Target, a phage ABA sandwich domain-containing protein from Pseudomonas: MDDREMLYLAAEAAGLRCNGHYPDKNGYVCLSSHTFSSGYFSPLDFNTGHALILQARLGISIDMNVVTERGFQTGWVQAYHDDGRACEDVTGGRAESAICRAIVRAAAAIREARP

Starting design, a 77-residue minibinder: MDIKKELDELADRIFEVKKAGGDSAIEEYEEILKRLYQLIEIIKKADISDTQKKLFIKYANQLIKKAEKLIAELRAQ

Computed backbone of the complex, before any changes:
Amino acid sequence: MDDREMLYLAAEAAGLRCNGHYPDKNGYVCLSSHTFSSGYFSPLDFNTGHALILQARLGISIDMNVVTERGFQTGWVQAYHDDGRACEDVTGGRAESAICRAIVRAAAAIREARP
Amino acid sequence: MDIKKELDELADRIFEVKKAGGDSAIEEYEEILKRLYQLIEIIKKADISDTQKKLFIKYANQLIKKAEKLIAELRAQ
Repeated sequence: MDDREMLYLAAEAAGLRCNGHYPDKNGYVCLSSHTFSSGYFSPLDFNTGHALILQARLGISIDMNVVTERGFQTGWVQAYHDDGRACEDVTGGRAESAICRAIVRAAAAIREARP
Repeated sequence: MDIKKELDELADRIFEVKKAGGDSAIEEYEEILKRLYQLIEIIKKADISDTQKKLFIKYANQLIKKAEKLIAELRAQ
């Protein structure tokens, strides 16, 4: 599953009305602009906080299996839901990308589990 | 032995047993618990850093807590 398909499925899981015809590498144009002030759904970007919206809407739990030593983070992040889960390795010494990607992948798995 | 791979496989088994359900679910969880306790002892003896031991033991303990909770929920039915 490529990132564009994953993001589309994650948006659908959360009931977000996004333009599936114009995806970009970091997100989709969201047709419901009142949900996001920028008009974009960009959950892989930690600074948007959009992954937290997925987490909250879908009830996704997160386990941080991370150790921090001198500011450098190692380990992995797991996202859990009855209908989907994901595990993402921490890379680059920072857990933020792994957190977002685990949530988005779990959300996509939830959508794929629906008939 | 790849300790993380073993733990990932046990996590997958817990998830799949929950999805499938069935009359043998408690037995499946108990088999997973037995293996998790074995893995903890293996991790303690492994020639890996203390940081890696902490990460793997934390992961094993998280899985133990999940399996025990699932058993308890089934027994309360």

The site lies mainly on the target's β-strands and an adjoining loop, where the exposed aromatics Trp76 and Tyr80 sit among polar and charged residues such as Asp63, Gln78, Asp82 and Arg85. The binder meets it with helices 1 and 3. All structures and outcomes here are computed predictions, untested by experiment. Each step mutates the parent sequence, the best design up to that point.

## Step 1: S24N

The S24N mutation is predicted to leave affinity about the same. Position 24 lies in a binder loop, and neither serine nor asparagine makes steady contact with the target, so the exchange probably goes unfelt at the interface. The starting design remains the parent.

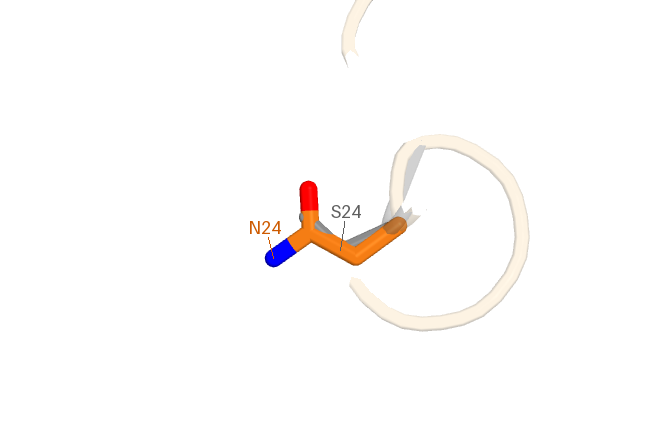
S24N, with no target residue near enough to draw; in the close-ups the old side chain is gray, the new one orange and target residues blue. Only one of the repeated predictions is pictured each time, with dashes for its possible hydrogen bonds; the text follows the consensus of the predictions, so the two can differ.

## Step 2: T51Y

Introducing T51Y is expected to lower binding. Thr51, in binder helix 3, hydrogen-bonds to the target's Glu69. With tyrosine there, the complex cannot be modelled with confidence, so the new contacts are unknown. The ring may be too bulky for this spot, and threonine stays.

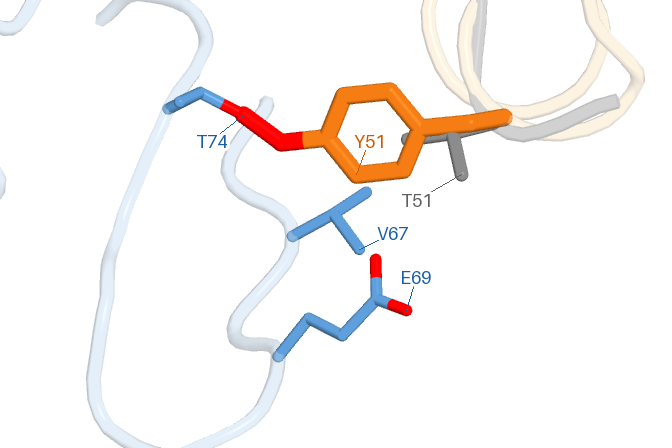
T51Y beside the target's Val67, Glu69 and Thr74.

## Step 3: K58G

With K58G, predicted binding improves over the parent sequence. Lys58, in binder helix 3, hydrogen-bonds to the backbone of the target's Met64, whereas glycine only grazes the target's Asn65. The hydrogen bond to Asn65 passes from the binder's Leu55, where it involves backbone, to its Gln62. Glycine usually costs helix stability, but removing the long lysine may let this helix settle more favorably against the strand. K58G is carried forward.

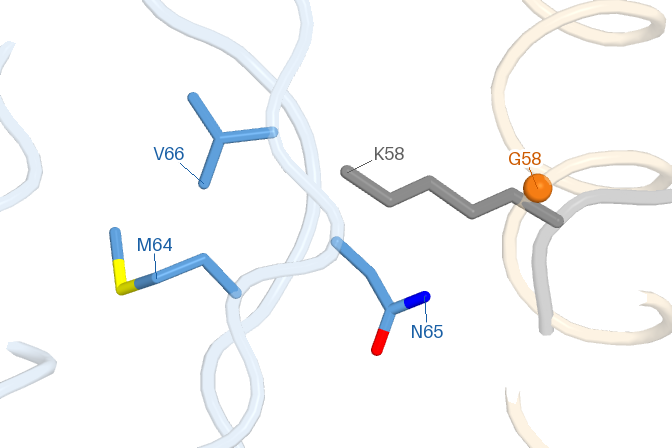
K58G with the target's Met64, Asn65 and Val66.

## Step 4: F15Y

In this binder, F15Y makes little difference to computed binding. Phe15, in helix 1, rests against the target's Asp82 and Arg85. Tyrosine keeps those contacts and adds a hydrogen bond to the Asp82 backbone. The new bond may only repay the cost of taking a hydroxyl out of water. The parent is unchanged.

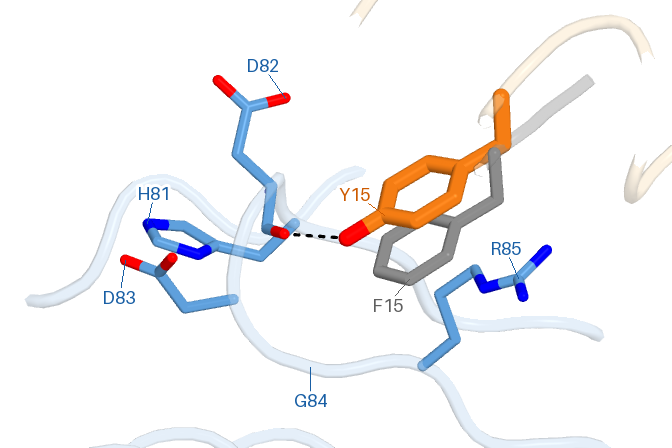
F15Y against the target's His81 to Arg85.

## Step 5: T51V

Between the parent sequence and the T51V variant, neither is predicted to bind clearly better. Valine has nearly the shape of threonine and preserves the contact with the target's Val67, but it cannot hydrogen-bond to the target's Glu69. The binder's Leu55 meanwhile regains its backbone hydrogen bond to the target's Asn65. Together with step 2, this suggests that size matters more than the hydroxyl at position 51. The mutation is not kept.

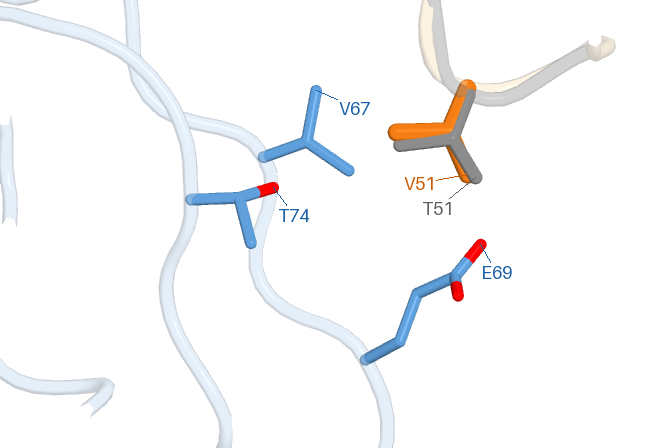
T51V near the target's Val67, Glu69 and Thr74.

## Step 6: L63F

The L63F mutation increases the binder's predicted affinity. Leu63, in helix 3, has no steady contact with the target, but phenylalanine reaches the target's Gln78 and Arg85, whose flat side-chain ends suit an aromatic face.

The pose also shifts. The binder's Lys4 and Asp8 form salt bridges with the target's Asp89 and Arg85 respectively, and its Ala11 comes against that arginine. In exchange, the binder's Thr51 lets go of the target's Glu69, and its Leu55 leaves the target's Val66 and Val67. The gain probably reflects both the ring and the closer engagement of helix 1. L63F joins the parent sequence.

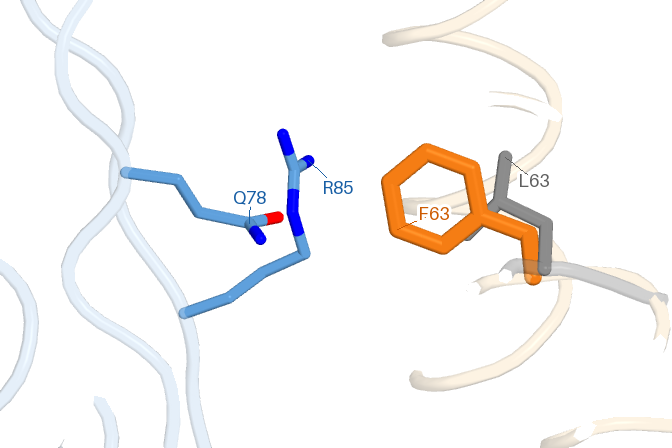
L63F with the target's Gln78 and Arg85, the old binder laid onto the new pose.

## Step 7: K4I and F15L

Introducing K4I and F15L together is expected to lower binding sharply. In the parent, the binder's Lys4 lies against the target's Trp76 and pairs with its Asp89, while the binder's Phe15 covers the target's Tyr80, Asp83, Gly84 and Arg85. The variant has no reliable modelled placement. It removes both a charge and a ring from helix 1, and either loss could be responsible. Both mutations are dropped.

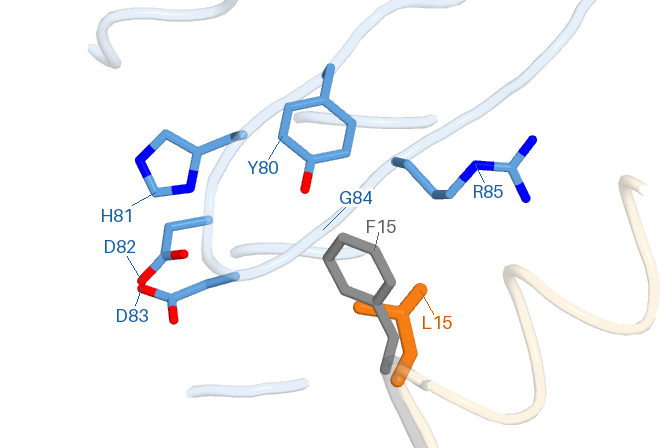
F15L with the target's Tyr80 to Arg85, the variant laid onto the earlier pose.

## Step 8: F15L and Y59M

With F15L and Y59M, predicted binding falls far below that of the parent sequence. Tyr59, in binder helix 3, lies across the target's Trp76 and Gln78 and hydrogen-bonds to its Arg85. Methionine lacks both ring and hydroxyl, and leucine again removes the ring at position 15. No trustworthy pose emerges. F15L is common to this step and the previous one, but neither isolates it. The parent stands.

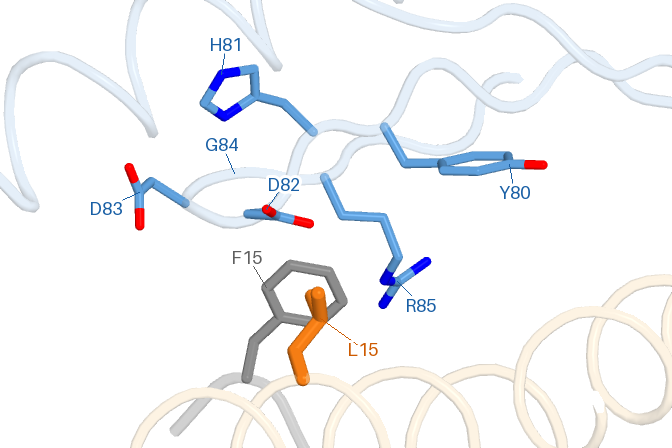
F15L alongside the target's Tyr80 to Arg85.

## Step 9: K66R

In this binder, K66R greatly reduces computed binding. Lys66, in helix 3, forms a salt bridge with the target's Asp82 and hydrogen-bonds to its backbone. Arginine keeps the charge but lies against the target's Tyr80 instead. The binder's Lys18 also loses its bonds to the target's Asp82 backbone and Asp83, and the binder's Gln62 loses the target's Asp63. The broad guanidinium group apparently cannot take the place of lysine's compact amine, so lysine stays.

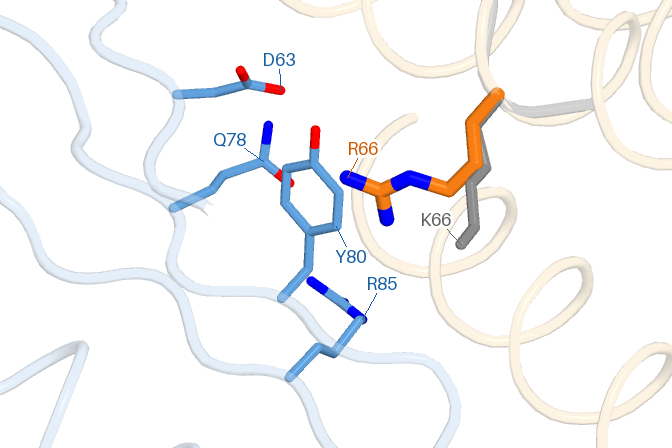
K66R with the target's Asp63, Gln78, Tyr80 and Arg85, the old binder laid onto the new pose.

## Step 10: A11M

Of the parent sequence and the A11M variant, the parent is predicted to be much the better binder. Ala11, in binder helix 1, sits against the target's Arg85, and the methionine variant yields only an uncertain complex. A long side chain probably crowds the arginine, which several binder residues depend on. Alanine is retained.

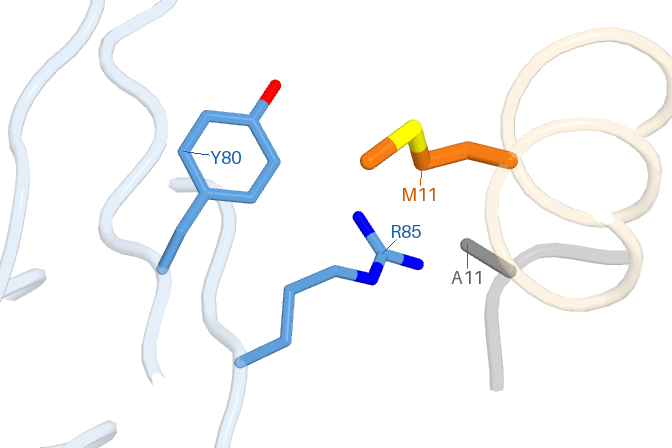
A11M next to the target's Tyr80 and Arg85.

## Step 11: K18L

The K18L mutation causes a large drop in predicted affinity. Lys18, in binder helix 1, forms salt bridges with the target's Asp82 and Asp83 and a hydrogen bond to the Asp82 backbone. Leucine can do none of this, and the variant cannot be placed with confidence. The acidic loop seems to need a positive partner here, and the mutation is discarded.

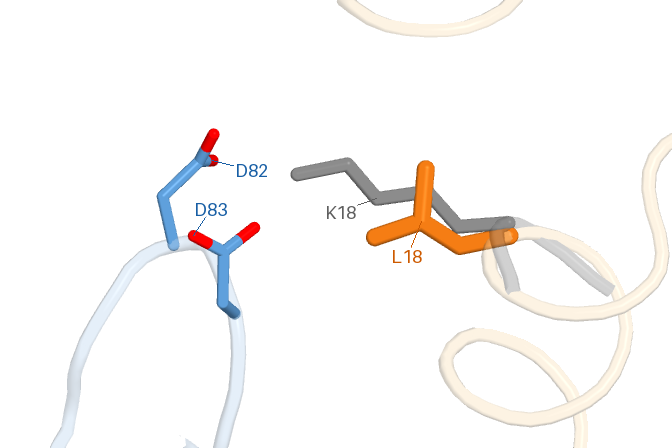
K18L with the target's Asp82 and Asp83, the variant laid onto the earlier pose.

## Step 12: F15V

Introducing F15V is expected to weaken binding severely. Valine still touches the target's Tyr80, Asp83 and Arg85, but not Gly84. As in step 9, the binder's Lys18 loses its bonds to the target's Asp82 backbone and Asp83, and its Gln62 loses the target's Asp63. New close contacts, from the binder's Lys18 to the target's Asp82 and from its Leu55 to the target's Val66 and Gly75, do not compensate.

This single mutation suggests that a broad ring at position 15 helps hold the neighboring polar contacts in register, which also fits the leucine variants. The parent is unchanged.

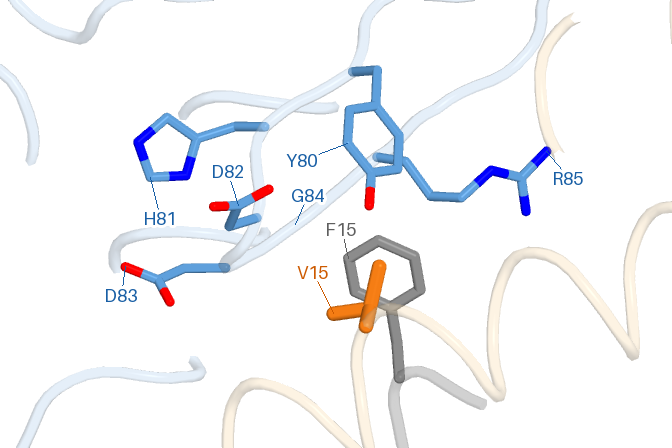
F15V facing the target's Tyr80 to Arg85.

## Step 13: Q62M

With Q62M, predicted binding deteriorates greatly against the parent sequence. Gln62, in binder helix 3, hydrogen-bonds to the target's Asp63 and Gln78. Methionine is similar in size but lacks the amide, and no dependable pose is found. This patch appears to need a hydrogen-bonding partner, so glutamine stays.

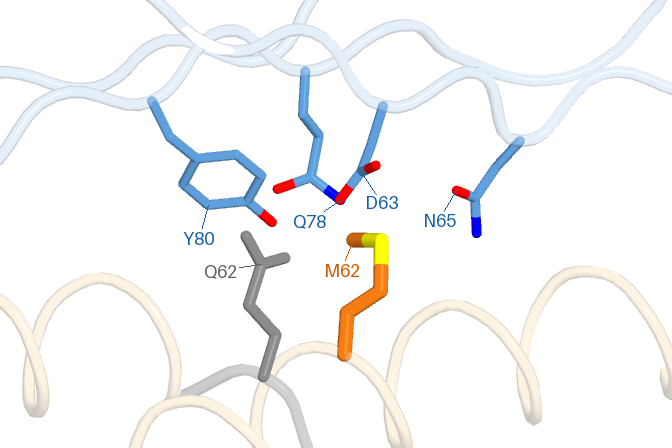
Q62M among the target's Asp63, Asn65, Gln78 and Tyr80.

## Step 14: F15Y

In the present binder, F15Y boosts computed binding. Tyrosine keeps the ring's contacts with the target's Asp83, Gly84 and Arg85, gives up Tyr80, and hydrogen-bonds to the backbone of the target's His81. There are other losses: the binder's Lys18 no longer forms a salt bridge with the target's Asp82, its Lys66 releases that residue's backbone, and its Phe63 leaves the target's Arg85.

The same mutation is neutral in step 4, where it bonds to the target's Asp82. The pose shift brought by L63F plausibly gives the hydroxyl a better-placed partner. F15Y is carried forward.

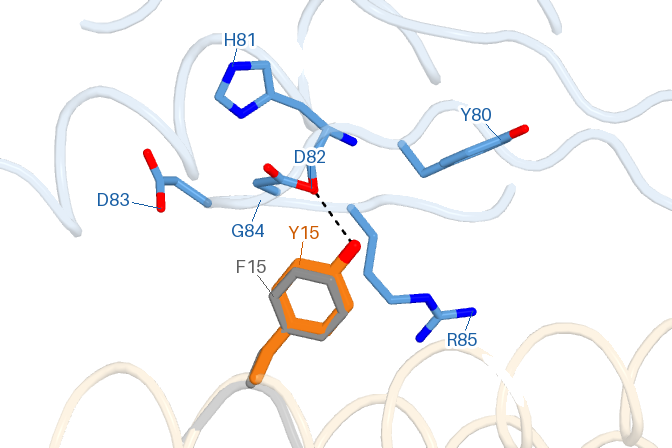
F15Y with the target's Tyr80, His81, Asp82, Asp83, Gly84 and Arg85.

## Step 15: Y59S

Between the parent sequence and the Y59S variant, the predictions strongly favor the parent. Serine keeps a hydroxyl but is probably too short to reach the target's Arg85 or to cover its Trp76 and Gln78 as tyrosine does. The modelled complex is unreliable. This points to a need for the full tyrosine side chain, consistent with step 8, and Tyr59 is retained.

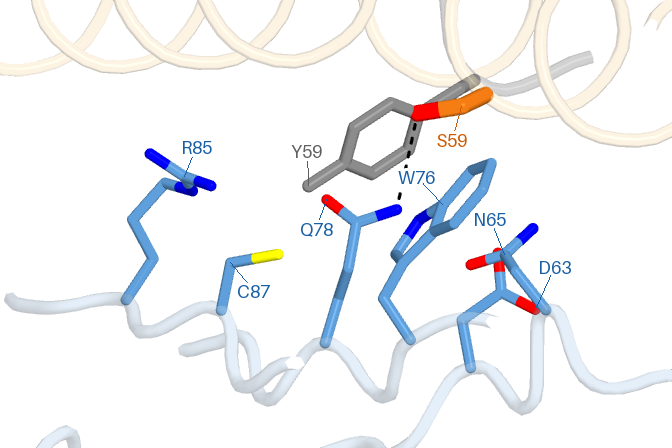
Y59S with target residues including Trp76, Gln78 and Arg85.

## Step 16: I43T and Q52Y

Together, I43T and Q52Y increase predicted affinity. Position 43, in binder helix 2, makes no steady target contact with either side chain. Gln52, in helix 3, makes none either, but tyrosine hydrogen-bonds to the target's Thr74 and lies against its Trp76, which the binder's Leu55 now touches too. Fuller cover of the tryptophan is a plausible explanation, though the two mutations are not tried separately. Both are kept.

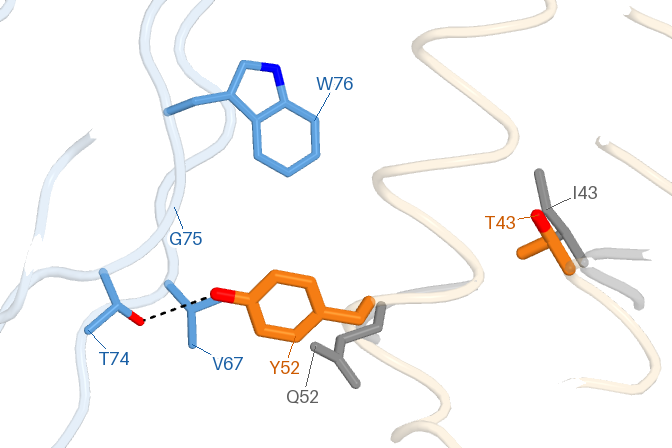
Q52Y and I43T, with the target's Val67, Thr74, Gly75 and Trp76.

## The resulting design

The best design overall carries F15Y, I43T, Q52Y, K58G and L63F. It is predicted to bind far better than the starting design, with a confidently modelled interface.

Final sequence: MDIKKELDELADRIYEVKKAGGDSAIEEYEEILKRLYQLIEITKKADISDTYKKLFIGYANQFIKKAEKLIAELRAQ

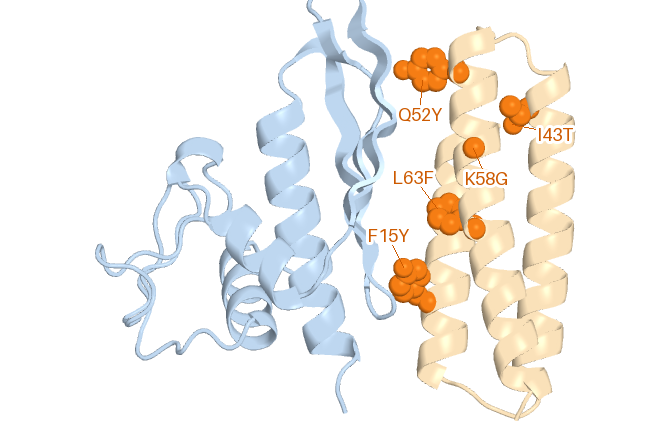
The whole final complex, with the target pale blue, the binder pale orange and side chains that differ from the start as orange spheres.

## What the target wants

The predictions favor aromatic and hydrophobic cover for the target's Trp76 and Gln78, supplied by the binder's Tyr52, Leu55, Phe56, Tyr59 and Phe63. Around the target's Arg85, they favor acidic binder residues at 8 and 12, a small one at 11, tyrosine at 59 and a ring at 15, preferably tyrosine in the final pose.

The target's acidic residues are best met by binder lysines, at 18 and 66 for the Asp82–Asp83 loop and at 4 for Asp89, although position 4 is never changed alone. The target's Asp63 and Gln78 suit a glutamine at binder position 62, and glycine is preferred to lysine at 58.

The binder changes to avoid, by these predictions, are added bulk at 11 or 51, loss of the rings at 15 or 59, hydrophobic replacements at 18 or 62, and even the conservative exchange of lysine for arginine at 66.